Substitutions in a nanobody against a ribonuclease P protein

The target is the ribonuclease P protein component from Anaerolineae bacterium.

Target sequence: MRRDWRLRRRADFQRLRLNGRTVRLPTLVLSLIGNGSEQNRYGVIVSKQIGGAVVRNRVRRRLREVLRMLHPYLKTGFDMALIARVGIVERPYAELQRTVIELTRRAGLLQESML

Starting nanobody, numbered sequentially along the chain: EVQLQASGGGLVQAGGSLRLSCAASRSLRGFPVSGWYRQAPGKQRELVASILLAALTKYPDSVKGRFAISRDNAENTVYLQMNSLKPEDTAVYYCNTRKSRTDQFWGQGTQVTVSS

Modelled complex:
């Protein structure tokens, strides 16, 4: 995932947590807020409850890859974060894809006219 | 890049079925959207099915309920199952896969002819 697509600053994550809208599924939560620019920025939050560092990095890598693939098909102008829940570790990659797609669709982020 | 080979077309009686296949020369994992389009003589090319990853499908009303797109990443193949075929479904069918709106690749067409 490109550096200019990443949420990096603690303040950006805090703004998203405090003021963002959330869409929830059992293993994954999407938080989003408008950012006033033309560029989407993405974060992935994986708590220590998910597992050790190797497990958490694998979860981050897989979710970032799905976001990278969807990026051309998402509305622009949003900061967003995927927040992983405990049940996500054992999920096949295809199920991760379906879950992220459904969250973005419910959030109104998916540009379905581009499909 | 990627080359797409469409096959499975032919002549079929109205009410019949055909299954089109679109084989990719490399992994489709880098191409989030795949689709099938058709073009009849004298008409513009139109979308008949699209699929985002192996999950979200989209169809125009003219084929909804009769056509089904699917994608098999292990076989690097996109399928179109066409049921309850009508003479107005007669066209050249093209498959397509995309990284983005502007970064896309087309297969050669396969002719589908539906006789009354």
């Amino acid at each position: 995932m490109r550096r200019d697509w990443r949420l990096r600053r603690r303040a950006d994550f805090q703004r998203l947590r405090l003021n963002g809208r959330t869409v929830r599924l059992p293993t994954l939560v999407l938080s989003l807020i408008g950012n006033g620019s033309e560029q989407n920025r993405y974060g992935v939050i994986v708590s220590k409850q998910i597992g050790g560092a190797v497990v958490r990095n694998r979860v981050r890598r897989r979710l970032r890859e799905v976001l990278r693939m969807l990026h051309p098909y998402l509305k622009t102008g949003f900061d967003m974060a995927l927040i992983a829940r405990v049940g996500i570790v054992e999920r096949p990659y295809a199920e991760l894809q379906r879950t992220v797609i459904e969250l973005t669709r419910r959030a109104g982020l998916l540009q379905e006219s581009m499909l | 890049e990627v080359q797409l080979q469409a096959s499975g077309g032919g002549l079929v009686q109205a009410g019949g079925s055909l299954r089109l296949s679109c084989a990719a020369s490399r992994s489709l994992r880098g191409f989030p959207v795949s689709g099938w389009y058709r073009q009849a003589p004298g008409k513009q090319r139109e979308l008949v099915a699209s699929i985002l990853l192996a999950a979200l499908t989209k169809y125009p009303d003219s084929v909804k309920g009769r056509f089904a797109i699917s994608r098999d990443n292990a076989e690097n193949t996109v399928y179109l199952q066409m049921n309850s075929l009508k003479p107005e479904d007669t066209a050249v069918y093209y498959c397509n896969t995309r990284k983005s709106r502007t970064d896309q690749f087309w297969g050669q067409g396969t002719q589908v002819t539906v006789s009354s």

Nothing here is measured in a lab: every structure and every outcome is a computer prediction.

1. Is R98K predicted to weaken or strengthen the binder's association with the target? Result: Weakens it. In the binder's CDR3 loop, R98 hydrogen bonds to the backbone of target M114, whereas lysine only grazes target Y73, M114 and L115. The longer reach of arginine and its guanidinium group probably make that bond possible. The starting design remains the template, meaning the best design so far, on which each trial is built.

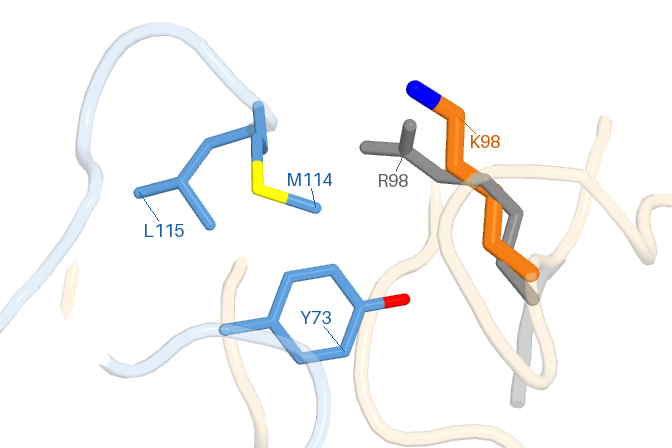
R98K beside target Y73, M114 and L115, with the old side chain in gray, the new one in orange and target residues in blue. The close-ups each come from a single predicted structure, whose polar contacts are dashed; only those that persist from model to model count as bonds in the text.

2. Can I order L28I without worrying about losing binding? Result: Yes, binding is predicted to improve. Neither leucine nor isoleucine at this CDR1 position keeps a stable contact with the target, but the backbone of binder K99 gains a hydrogen bond to target Y73. The effect may be indirect, through how the loops settle. L28I joins the template.

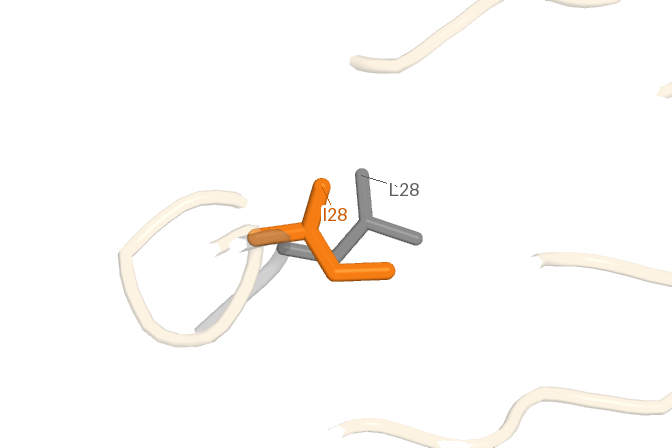
L28I, with no target residue near enough to be drawn.

3. So if I introduce L52Y, L53S and A54L, does binding go down? Result: Yes, predicted binding drops sharply. In the template's CDR2, L52 rests against target L70, I101, L110 and L115, L53 meets target M69, Q97 and I101, and A54 skims target Q97. The variant cannot be placed reliably on the target. Disrupting two leucines on a largely hydrophobic surface is a likely cause, though the three substitutions are not separated.

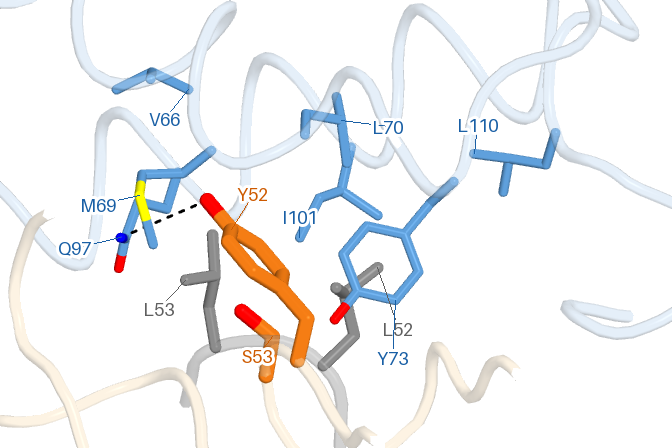
L52Y and L53S among target V66, M69, L70, Y73, Q97, I101 and L110.

4. Can you tell me plainly whether L53Y, R98M and S100Y together help or harm predicted binding? Result: They harm it greatly. Binder Y53 still meets target M69, Q97 and I101, and binder Y100 still meets target P72. Methionine, however, cannot make the hydrogen bonds that this template's R98 donates to the backbone of target M114 and L115, and binder L52 loses target L70. These losses plausibly contribute, but no single substitution can be blamed.

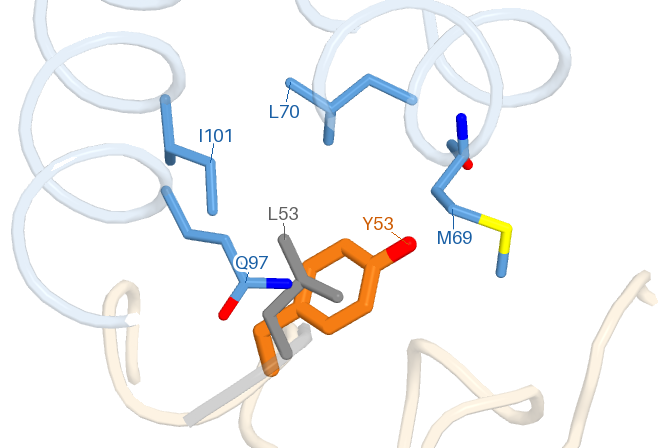
L53Y beside target M69, L70, Q97 and I101.

5. How does the L52F variant compare with the template in predicted affinity? Result: It falls short. Phenylalanine keeps target L70, I101 and L110, gives up L115 and reaches Y73 and M114. The binder also shifts: its P32, V33 and L53 find new partners but lose target M69, Y73 and Q97, respectively. The ring seems to fit this hydrophobic site only by displacing the surrounding contacts.

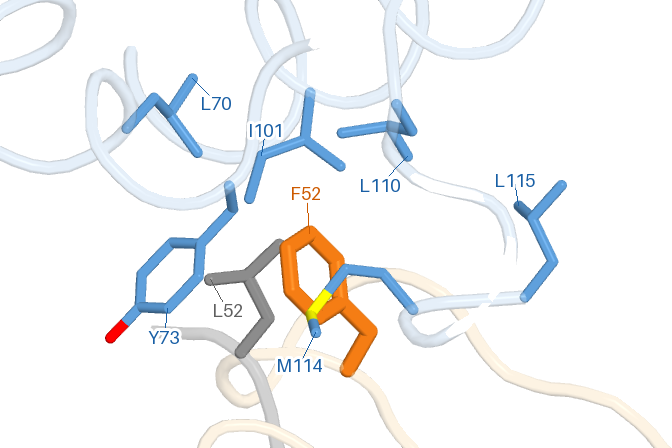
L52F among target L70, Y73, I101, L110, M114 and L115.

6. Does L53T weaken or strengthen the modelled association? Result: Weakens it. Threonine touches the same target residues as leucine, M69, Q97 and I101, so the contacts alone do not explain the loss. A shorter side chain bearing a hydroxyl may cover this mostly nonpolar patch of helix less well.

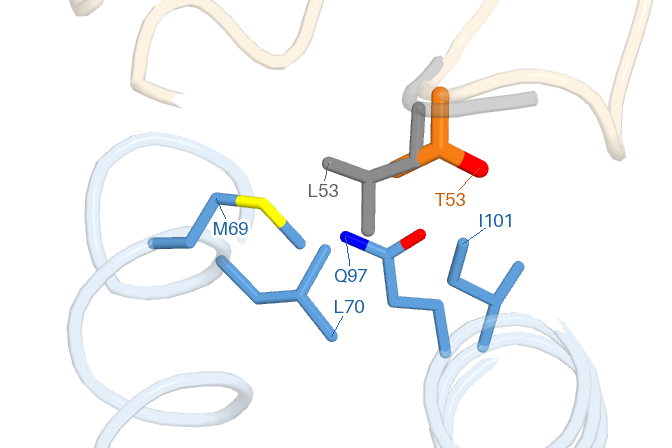
L53T beside target M69, L70, Q97 and I101.

7. Can I order V33Y without fear of losing binding? Result: Yes, binding is expected to hold steady. Valine at this CDR1 position lies against target Y73, and tyrosine adds target L115. Binder L52 gains target Y73 but loses L110 and L115, while binder L53 reaches target L70 and the backbone of binder R98 bonds to target Y73. Gains and losses appear to cancel, and the template keeps valine.

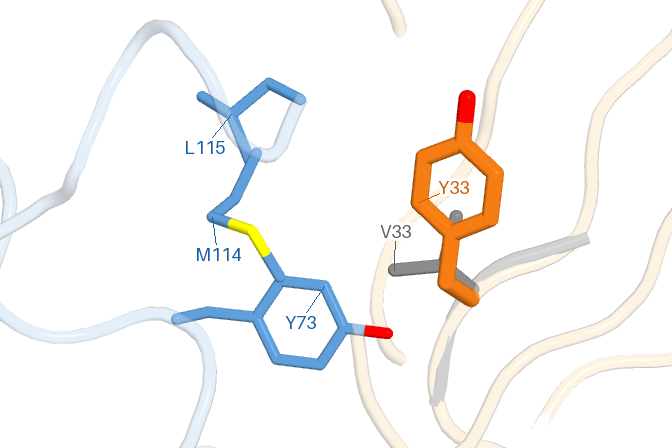
V33Y beside target Y73, M114 and L115.

8. So if I introduce R101P, does binding go down? Result: No, predicted binding goes up. Arginine at this CDR3 position contacts only target M114, whereas proline nestles against target P72, Y73 and M114. Its compact ring probably suits these nonpolar side chains and may stiffen the loop. The gain comes even though binder L56 loses target L115 and binder K99 loses its backbone bond to target Y73. R101P is carried forward.

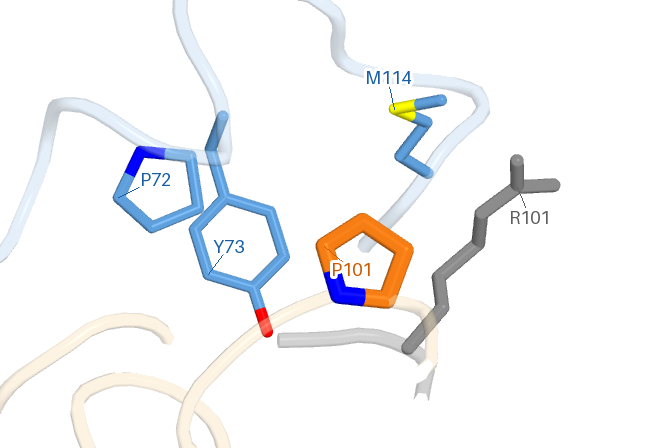
R101P beside target P72, Y73 and M114.

9. Plainly, does L53N help or harm predicted binding? Result: Harms it, by a wide margin. Leucine lies against target M69, Q97 and I101, but asparagine loses M69 and only brushes the other two. The two side chains are similar in size, so this result, like that for threonine, suggests that the position needs hydrophobic character.

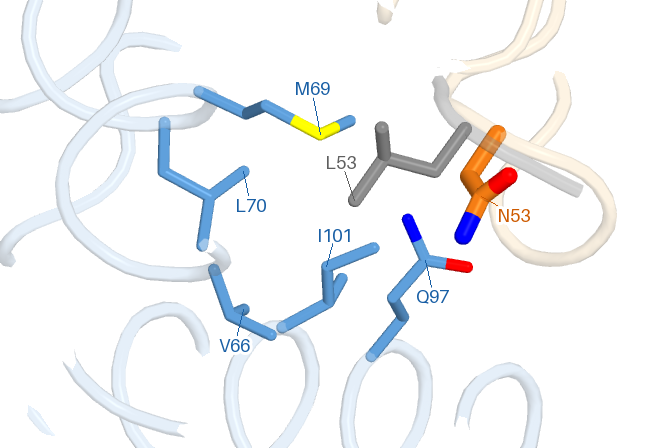
L53N among target V66, M69, L70, Q97 and I101.

10. How does a variant with P32V, A54R and S100A compare with the template in predicted affinity? Result: It matches it closely. Binder V32 keeps proline's contacts with target M69 and Y73. Binder position 54 stays peripheral, skimming target A94 instead of Q97. Binder A100 holds on to target P72 but lacks the backbone hydrogen bond from S100 to target Y73. The combination seems tolerated, but it is not adopted.

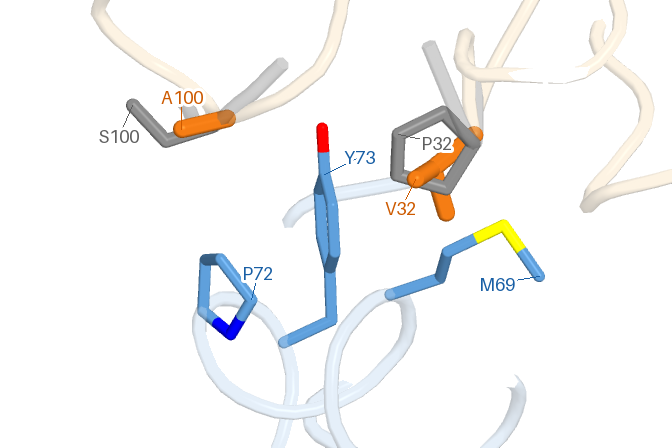
P32V and S100A beside target M69, P72 and Y73.

11. Do G30F, A54L and S100P weaken or strengthen the modelled association? Result: They weaken it severely. Binder position 30 remains at the fringe, while L54 gains contact and a backbone hydrogen bond with target Q97. Binder P100 touches target P72 and Y73 but loses the backbone bond to Y73. Elsewhere, binder L52 trades target L110 for Y73, binder L53 trades target I101 for L70, and binder P101 loses target P72. Trial 10 loses the same bond without penalty, so the wider rearrangement is a likelier cause, though its source is unresolved.

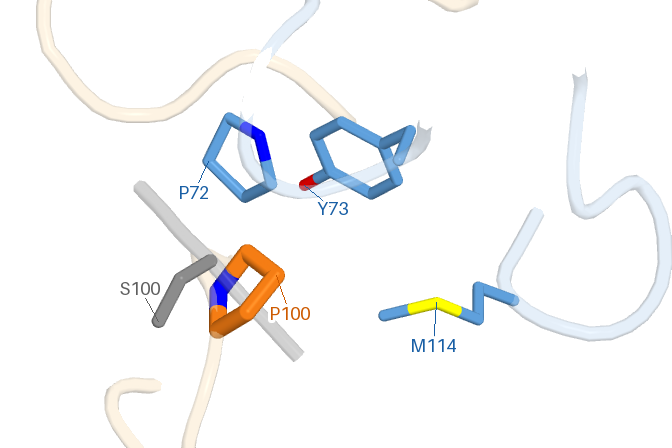
S100P beside target P72, Y73 and M114.

12. Can I order V33Y on the template that now carries P101 without losing binding? Result: No, binding is predicted to drop. Tyrosine again adds target L115, while binder L52 swaps target L110 for Y73 and binder L53 gains target L70. A backbone hydrogen bond forms from binder A54 to target Q97, and the one from binder S100 to target Y73 disappears. The contacts give no clear cause, but a substitution that is neutral in one template can evidently be costly in another.

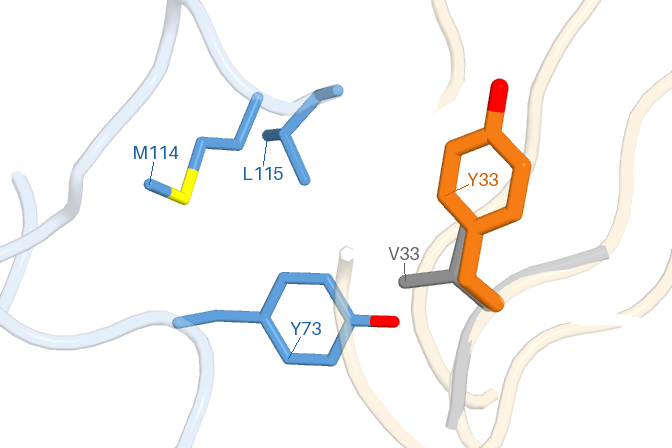
V33Y with target Y73, M114 and L115 nearby.

13. So if I introduce A54G, A55V and T57P, does binding go down? Result: No, it goes up in the prediction. Binder A55 contacts only target R98, whereas valine spreads across A94, Q97 and R98 on that target helix. Binder L53 also gains target L70. Binder G54 and P57 make no lasting contact, though they may reshape CDR2. Valine's extra nonpolar surface is a plausible contributor, but its effect is not isolated. All three enter the template.

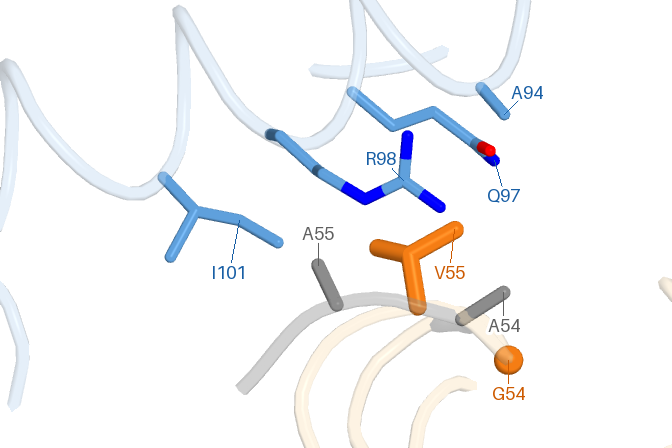
A55V and A54G beside target A94, Q97, R98 and I101.

14. Can you say plainly whether S50V helps or harms predicted binding? Result: Neither, really. Valine turns this CDR2 position's glancing touch on target L115 into a firmer contact, but binder K58 loses its hydrogen bond to the backbone of target E112. One change may offset the other, and serine stays.

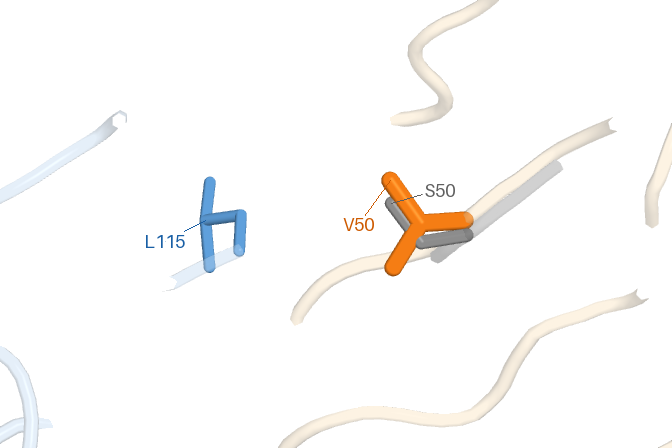
S50V beside target L115.

15. How does the K99F variant compare with the template in computed affinity? Result: The two are about level. Lysine and phenylalanine at this CDR3 position both merely graze target P72 and Y73. An aromatic ring presumably adds little where it has so little target surface to cover. The template is unchanged.

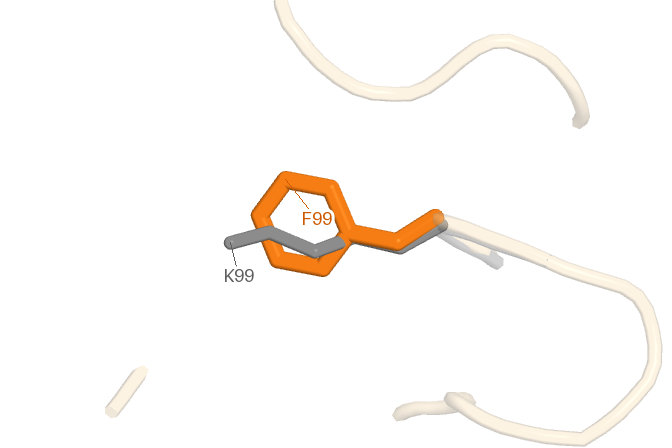
K99F, shown without any target residue.

16. Do F31Y, V55A and P57T weaken or strengthen the predicted association? Result: They weaken it. Back as alanine, binder position 55 keeps target R98 but loses A94 and Q97. Binder position 31 gives up its faint touch on target M69, position 57 still makes no stable contact, and binder S100 loses its backbone bond to target Y73. This fits a useful role for V55, although the other two substitutions could also account for the drop.

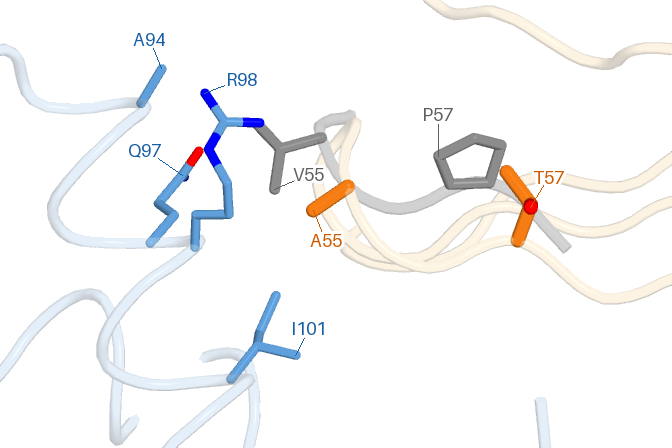
V55A and P57T with target A94, Q97, R98 and I101.

17. Can I order L52N without worrying about losing binding? Result: No, predicted binding falls steeply. Leucine sits among target L70, I101, L110 and L115, and with asparagine no trustworthy arrangement of the complex emerges. A polar amide would find few hydrogen bond partners among those side chains, which probably explains why this one substitution is so damaging.

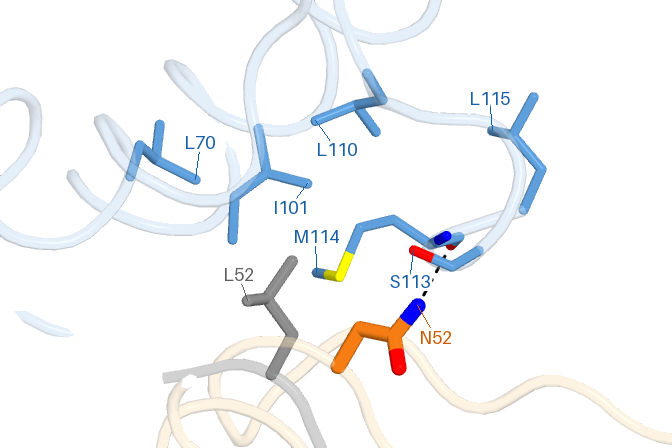
L52N among target L70, I101, L110, S113, M114 and L115.

18. So if I introduce G30I, V55W and P101F, does binding go down? Result: Yes, a large drop is predicted. Binder I30, like glycine, only skims target M69. Binder W55 trades target Q97 for I101 and hydrogen bonds to the backbone of target A94. Binder F101 keeps target M114 but loses P72 and Y73, while binder R98 and K99 gain hydrogen bonds to target Y73. The bulky replacements may spoil a close fit that new bonds cannot make up for, but their individual effects are unknown.

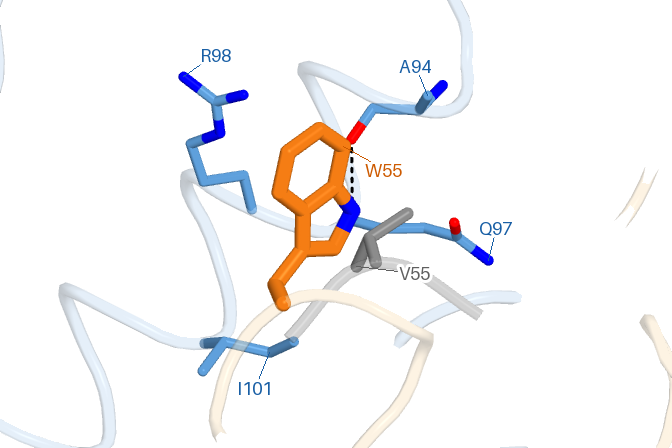
V55W beside target A94, Q97, R98 and I101.

The best design overall is the template from trial 13, carrying L28I, A54G, A55V, T57P and R101P. It is predicted to bind far better than the starting nanobody, and its interface is modelled with confidence.

Final sequence: EVQLQASGGGLVQAGGSLRLSCAASRSIRGFPVSGWYRQAPGKQRELVASILLGVLPKYPDSVKGRFAISRDNAENTVYLQMNSLKPEDTAVYYCNTRKSPTDQFWGQGTQVTVSS

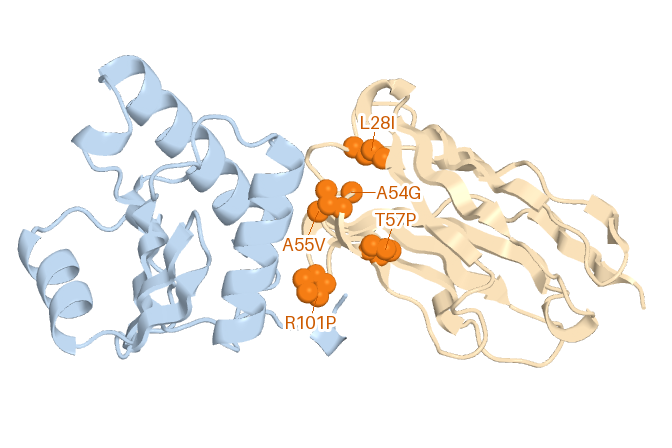
The whole final complex, with the target in pale blue, the binder in pale orange and the side chains that differ from the start as orange spheres.

For this target, the predictions favor an aliphatic core in CDR2. Binder L52 sits among target L70, I101, L110 and L115, and binder L53 covers target M69, L70, Q97 and I101. Leucine beats every alternative tried at both positions. Beside them, binder L56 meets target I101, and binder V55, favored in company with G54 and P57, lies along target A94, Q97 and R98.

Around that core, the predictions favor compact nonpolar residues at binder positions 32, 33 and 101, all against target Y73, with proline at 101 also reaching target P72 and M114. Arginine is preferred at binder position 98, where it bonds to the backbone of target M114, and isoleucine at 28 seems to help indirectly. The hydrogen bonds from binder K58 and S100 look more dispensable, and binder positions 50 and 99 accept the substitutions tried without gain.

The predictions argue against polar residues at binder positions 52 and 53, aromatic rings at 52, replacing binder R98, and tyrosine at 33 alongside P101. Proline at 100 and bulky aromatics at 55 and 101 are also suspect, although they appear only in combination with other substitutions.